Scientist: The target is a lysozyme inhibitor LprI family protein from Verrucomicrobiaceae: MSIRPLFFSTLLLAGTIAPSSAQTQQEMNAEAVAAFTKADKELNEVYAKVLDVLDDEAKEKLKRSQRAWVLFRDSEADFRADAEARGGSMWPLVHEGIRASLTQERVKALKQYLIEDKEK

The starting nanobody, numbered sequentially along its chain, is: EVQLVESGGGVVQPGGSLRLSCVASRITVGDHFMAWYRQTPGNQRDWLATIATSGRTYYADSVKGRFTVSRDNAKNTVYLQMNSLRPEDTALYYCRDINMLYWGQGTLVTVSS

A model of the two together, with the target as the first chain:
């Protein structure tokens, strides 16, 4: 007597948005990953420049702040993408788009510390 | 307080053209994935077109070759050029910011003889 595994029907919880074709969605998801990667590269460059102008005590505080901020960014993106598209084909697009936008905001915030140093 | 304001909807005969505009505030449209959707009563919103941050464009099969999404970053505006309109294109048309999950209020397009 063989026991077959139950077939799980995954209920798609895509809100009011109809999914695009699978190939088109994959291309848009890859574009969103590229947008995040570009923003993340700029963040790492600006972060390194800010570390270079800080004394040792301030460097340590910024390192702690940045670690906490990265956790916040990624947790916030998880939460927002789930609220919109949990388990759906759009989840990666929304997730990476939010990560990119939050990372761009962080870049802008960190650049303020370079402006102050240059004016001295 | 992001706002997306669509305009350019109206009544047009089959085979006609319309250009929709979506003016954004408090975001920079060139930094976000911006999209157009449409909705008929009793149905979910259907994706039509997306313009990525790179400027690359993507289209649903139902509108490919007839609709063109574009943007003007200086005006912070996204456009949908709709050509060869058909009665089944009658719907409420929405602009969306995918990165921040904002919707506009919609603009009505009616295609009738």

All structures and binding effects here are computed, so experiments might show something different.

Can I order T50L without worrying about losing binding?

Colleague: Yes, binding is predicted to improve. In the binder's CDR2, both threonine and leucine rest against target M28, but the larger, nonpolar leucine probably suits that methionine better. Binder F33 also gains a contact with target A35. This variant becomes the running best.

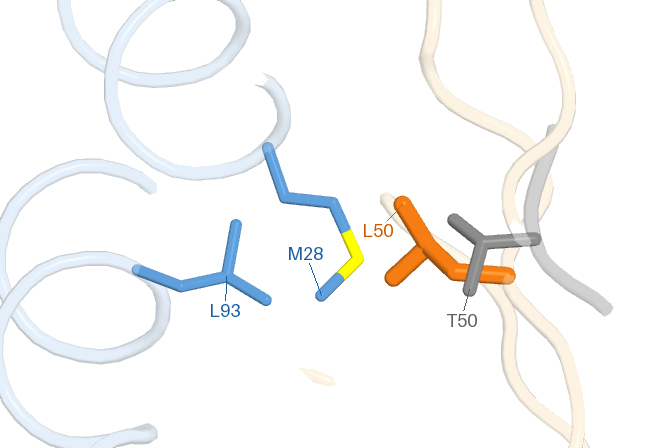
T50L is shown with target M28 and L93, with the old side chain gray, the new one orange and target residues blue. Dashes in these pictures mark polar contacts in a single prediction; the text goes by what most predictions agree on, which may be fewer bonds.

Scientist: Does Y59K/I98G reduce binding to the target?

Colleague: Yes, predicted binding falls sharply. Binder position 59 in CDR2 only grazes target T24 either way. In CDR3, binder I98 lies against target V94, and glycine keeps no lasting contact. Losing that hydrophobic side chain is the likelier cause, although the swaps are not separated. Neither is kept.

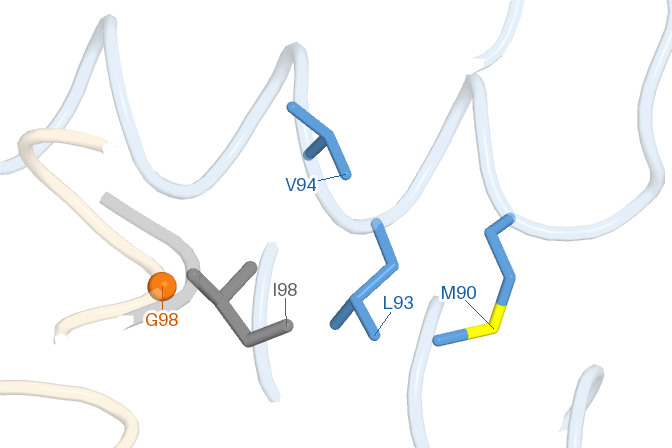
I98G is shown with target M90, L93 and V94.

Scientist: Does A52G/N99D cost us anything in binding?

Colleague: Yes, the predicted loss is large, so both are dropped. Binder A52 in CDR2 touches target E31, while N99 in CDR3 hydrogen-bonds to the target's G97 backbone and S101. The variant cannot be placed reliably, so its contacts are unknown. Aspartate lacks asparagine's donor group and glycine may loosen CDR2, so either could contribute.

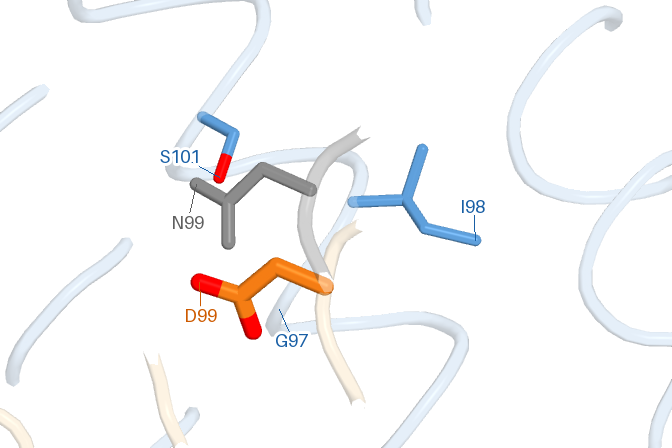
N99D is shown with target G97, I98 and S101.

Scientist: Tell me whether Y58G raises binding.

Colleague: It doesn't; it greatly lowers predicted binding. The ring of binder Y58 in CDR2 spreads across target T24, E27, M28 and E31, and the residue also hydrogen-bonds to E31. Glycine removes that whole surface, which may be why no dependable complex emerges. The running best still carries only T50L.

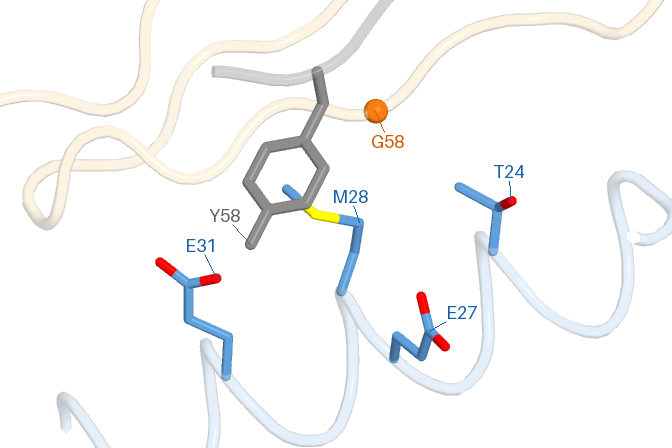
Y58G is shown with target T24, E27, M28 and E31.

Scientist: Can I order F33I/L50M without risking binding?

Colleague: No, binding is expected to drop. Binder F33 in CDR1 covers target E31, A32, A35 and L93, whereas isoleucine reaches only A32. Methionine at binder position 50 keeps target M28 and adds L93. The lost ring looks the more likely cause, though methionine could share the blame. Both swaps are set aside.

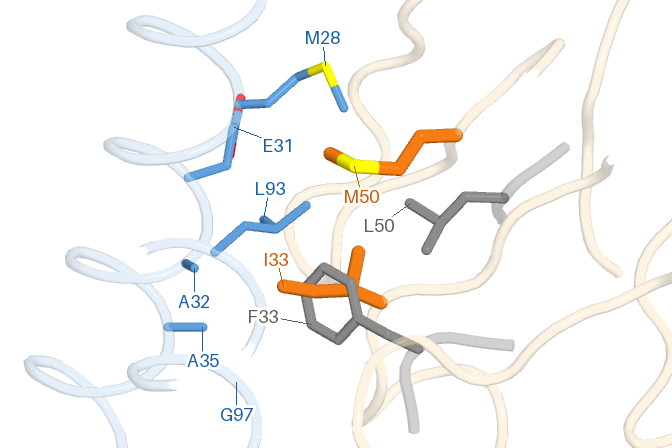
F33I/L50M is shown with target M28, E31, A32, A35 and L93.

Scientist: Does L50T/N99D reduce binding?

Colleague: Yes, predicted binding drops steeply, and neither swap stays. There is no trustworthy arrangement to read new contacts from. Threonine undoes the earlier gain beside target M28, and aspartate again puts a charge where binder N99 bonds to target G97 and S101. Both variants with N99D fare badly, but each includes another swap.

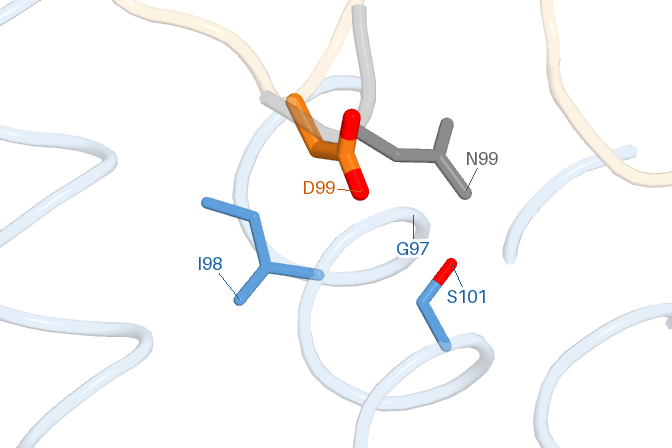
N99D, laid onto the earlier design's pose, is shown with target G97, I98 and S101.

Scientist: Does Y58F/N99G cost us any binding?

Colleague: No, it gains predicted binding and becomes the running best. Phenylalanine keeps the ring against target T24, E27, M28 and E31 without the hydrogen bond to E31, suggesting the hydroxyl is dispensable. Glycine gives up binder N99's hydrogen bonds and only skims the target. Elsewhere, binder D31 gains a salt bridge to target K108 and binder L50 reaches target L93, while packing against target E84 is lost. Neither swap can take the credit alone.

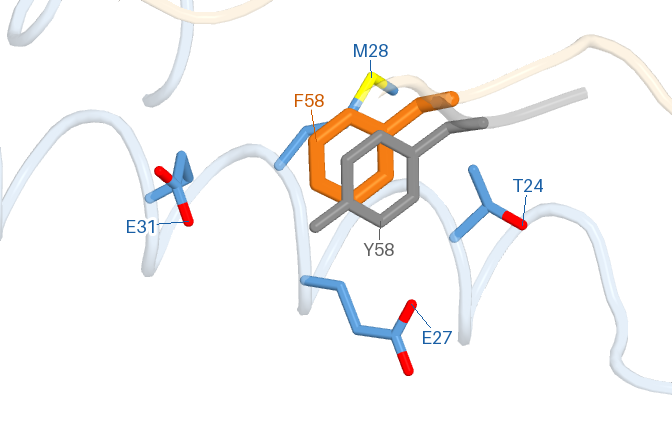
Y58F is shown with target T24, E27, M28 and E31.

Scientist: Say whether R96K/G99N raises binding.

Colleague: It does, in the prediction. Lysine in CDR3 preserves arginine's salt bridge to target E84, and the restored asparagine recovers its hydrogen bonds to the target's G97 backbone and S101. Binder L101 settles against target E84 again, while the contacts just gained by binder D31 and L50 disappear. The recovered bonds may explain the gain, but lysine could help too. The running best is now T50L/Y58F/R96K.

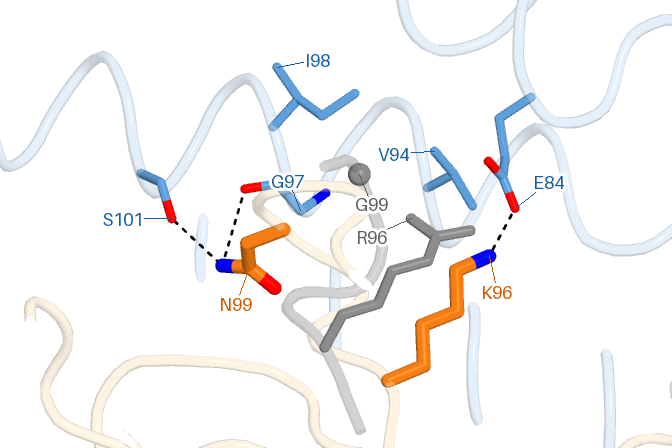
R96K/G99N is shown with target E84, G97 and S101.

Scientist: Can I order K96R/L101G and expect to keep binding?

Colleague: No, predicted binding drops, so the running best stands. Either basic residue at binder position 96 pairs with target E84. Binder L101 in CDR3, however, nestles against target R80, E84 and I98, and glycine leaves only a faint touch on E84. That lost packing plausibly matters, though the return to arginine is not tested separately.

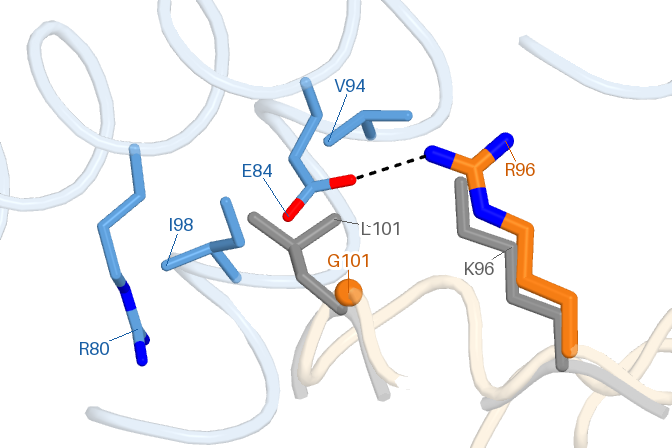
K96R/L101G is shown with target R80, E84, V94 and I98.

Scientist: Does F58V reduce binding to the target?

Colleague: Yes, by a wide predicted margin. Binder F58 lies across target T24, E27, M28 and E31, and with valine the nanobody has no reliable placement. Valine is hydrophobic, but probably too short to span this stretch of helix. Phenylalanine stays.

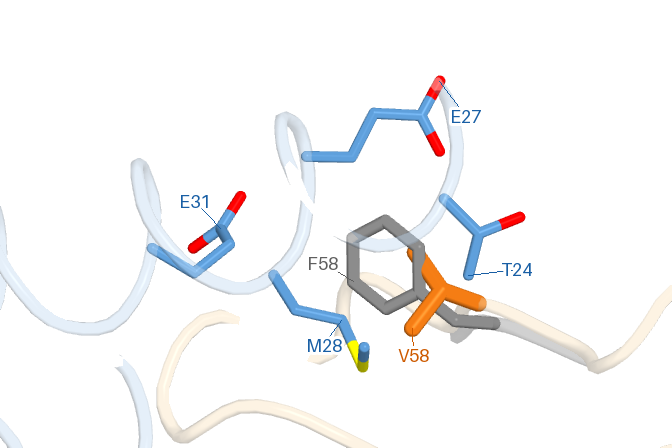
F58V is shown with target T24, E27, M28 and E31.

Scientist: Does I98R/L101Q cost us anything?

Colleague: Yes, a great deal of predicted binding. Binder position 98 trades its packing against target L93 and V94 for a salt bridge to E84. Glutamine at binder position 101 retains target E84 but loses R80 and I98. The added charge pair apparently cannot make up for the nonpolar contacts, and neither swap is kept.

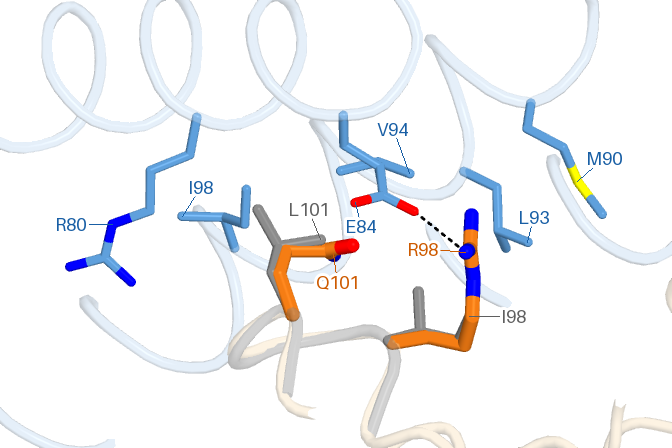
I98R/L101Q is shown with target R80, E84, L93, V94 and I98.

Scientist: Tell me whether F58L raises binding.

Colleague: It doesn't; modelled binding is far weaker. With leucine replacing the ring over target T24, E27, M28 and E31, the complex is again too uncertain to interpret. Since glycine, valine and leucine all do badly, this patch seems to need a broad, flat aromatic face. Binder F58 remains.

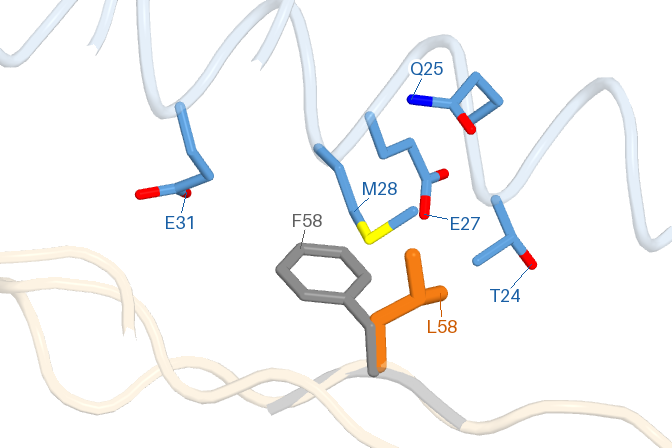
F58L, laid onto the earlier design's pose, is shown with target T24, E27, M28 and E31.

Scientist: Can I order L101Y without worrying about binding?

Colleague: No, binding is predicted to fall. Tyrosine keeps target E84 and picks up A83, but gives up leucine's contacts with target R80 and I98. Binder L50 also reaches target L93, without rescuing the variant. The rigid ring may fit this spot less well than leucine, which stays.

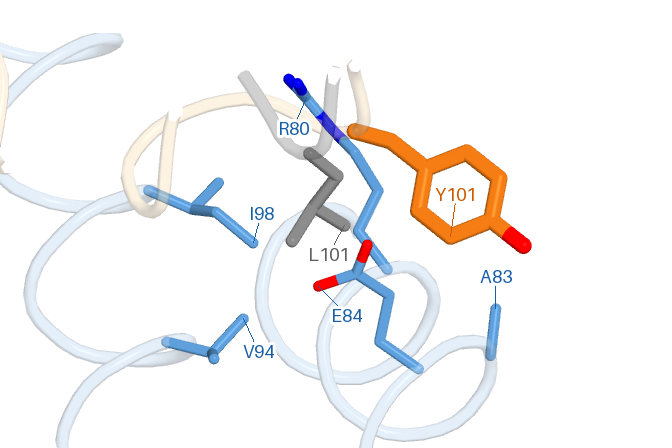
L101Y is shown with target R80, A83, E84 and I98.

Scientist: Does Y59A/I98A reduce binding?

Colleague: Yes, it reduces predicted binding and is not carried forward. Binder position 59 still just brushes target T24. Alanine at binder position 98 loses target L93 and scarcely reaches V94, and the binder's neighboring N99 loses its hydrogen bond to target S101. Isoleucine may both cover the hydrophobic patch and steady the loop, although an effect of Y59A cannot be excluded.

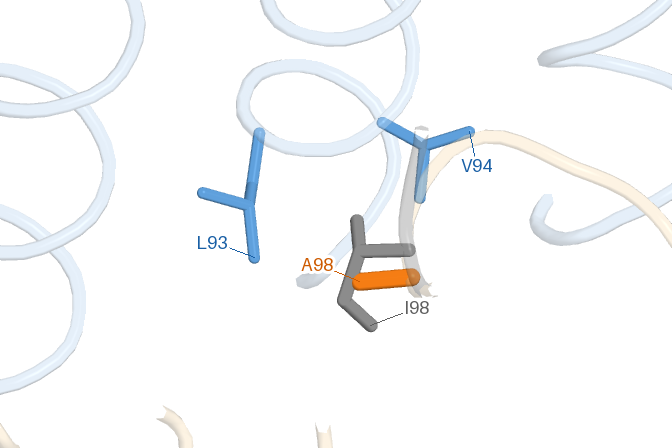
I98A is shown with target L93 and V94.

Scientist: Does H32N/L50I cost us anything in binding?

Colleague: Yes, the computed loss is large, and both are dropped. Binder H32 in CDR1 only grazes target S101, and asparagine grazes S101 and Q104. Isoleucine meets target M28 as leucine does, while binder F33 loses target A35. Isoleucine's branching near the backbone might disturb nearby packing, but these small contact changes do not explain so large a drop.

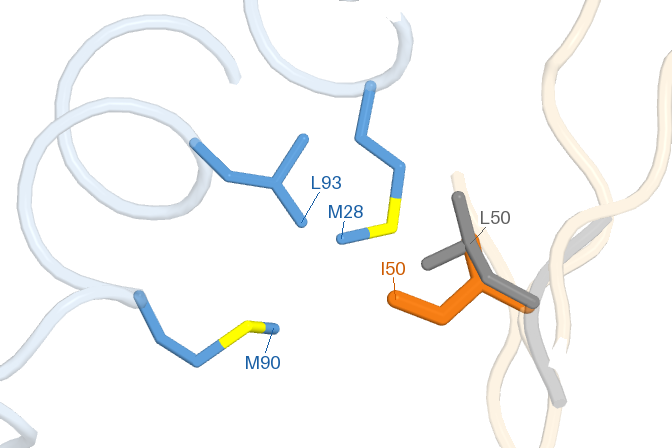
L50I is shown with target M28, M90 and L93.

Scientist: Say whether S54K/L101Y raises binding.

Colleague: It doesn't; predicted binding is much lower. Binder S54 in CDR2 hydrogen-bonds to target E31, whereas lysine finds no stable partner despite its complementary charge. Tyrosine again keeps target E84 while losing R80 and I98. L101Y alone costs less, which suggests that replacing the short serine adds to the damage. The running best is unchanged.

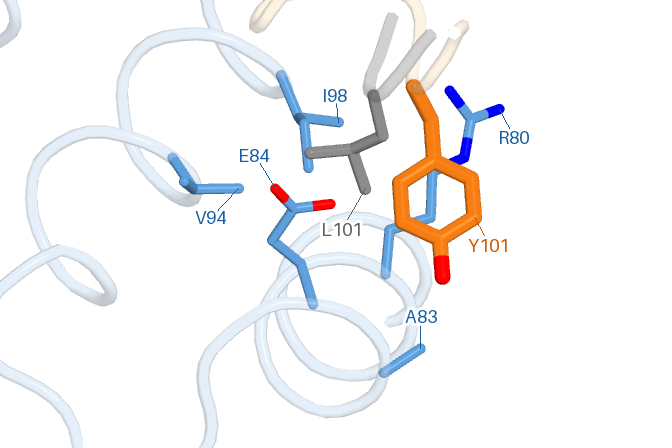
L101Y is shown with target R80, A83, E84 and I98.

Scientist: Can I order L50T/F58Y without losing binding?

Colleague: No, binding is expected to drop heavily, so neither is kept. Threonine still touches target M28, but binder F33 loses target A35. Tyrosine regains the hydrogen bond to target E31 but no longer packs against that residue. Both swaps restore starting residues, so the direction agrees with the earlier gains, though the contacts hardly account for the size.

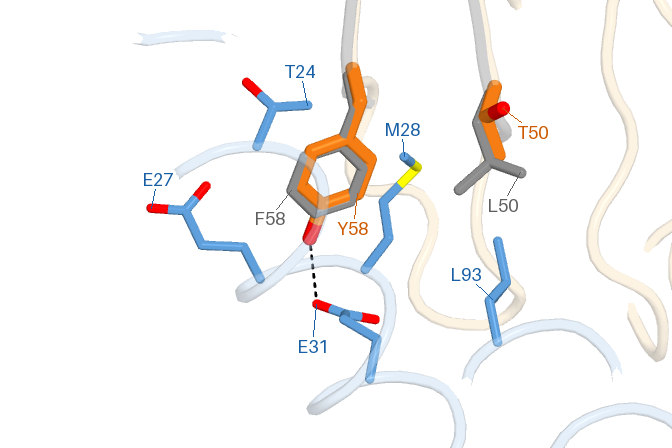
L50T/F58Y is shown with target T24, E27, M28, E31 and L93.

Scientist: Which design comes out best overall?

Colleague: T50L/Y58F/R96K, which is predicted to bind far better than the start and has a confidently modelled interface. Its sequence is: EVQLVESGGGVVQPGGSLRLSCVASRITVGDHFMAWYRQTPGNQRDWLALIATSGRTFYADSVKGRFTVSRDNAKNTVYLQMNSLRPEDTALYYCKDINMLYWGQGTLVTVSS

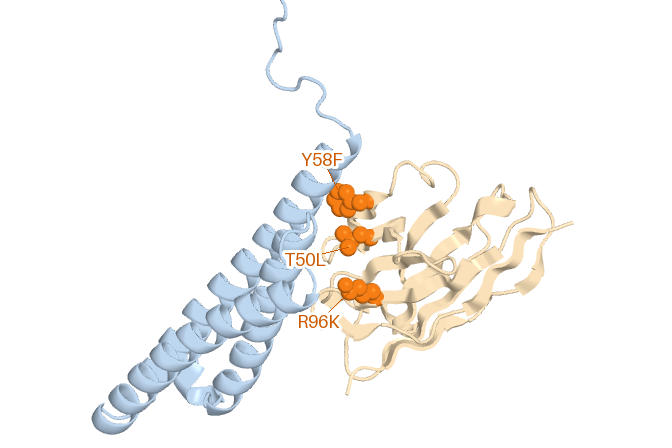
The whole final complex is shown with the target pale blue, the binder pale orange and the side chains changed by T50L/Y58F/R96K as orange spheres.

Scientist: What does this target want from a binder?

Colleague: The predictions favor well-fitted hydrophobic side chains against its helices, with polar contacts around them. Over target T24, E27, M28 and E31, they favor an aromatic ring at binder position 58, with phenylalanine in the best design. Beside target M28 they favor binder L50, the only gain shown by a single swap. Binder W47 in the framework also covers that methionine, and binder F33 spans from target E31, A32 and A35 to L93. Binder S54 hydrogen-bonds to target E31, and binder R56 forms salt bridges with target E27 and E31.

In CDR3, the favored pattern is a positive charge at 96 for target E84, isoleucine at 98 for target L93 and V94, and leucine at 101 for target R80, E84 and I98. Binder N99 supplies hydrogen bonds to target G97 and S101, although glycine there also appears in an improved variant.

The predictions argue most directly against glycine, valine or leucine at binder position 58, and tyrosine at 101. With less certainty, because the swaps come in pairs, they also disfavor shrinking binder F33, I98 or L101, and putting a charge at 54, 98 or 99. An added salt bridge or hydrogen bond does not by itself ensure better predicted binding, particularly when packing is lost along the way.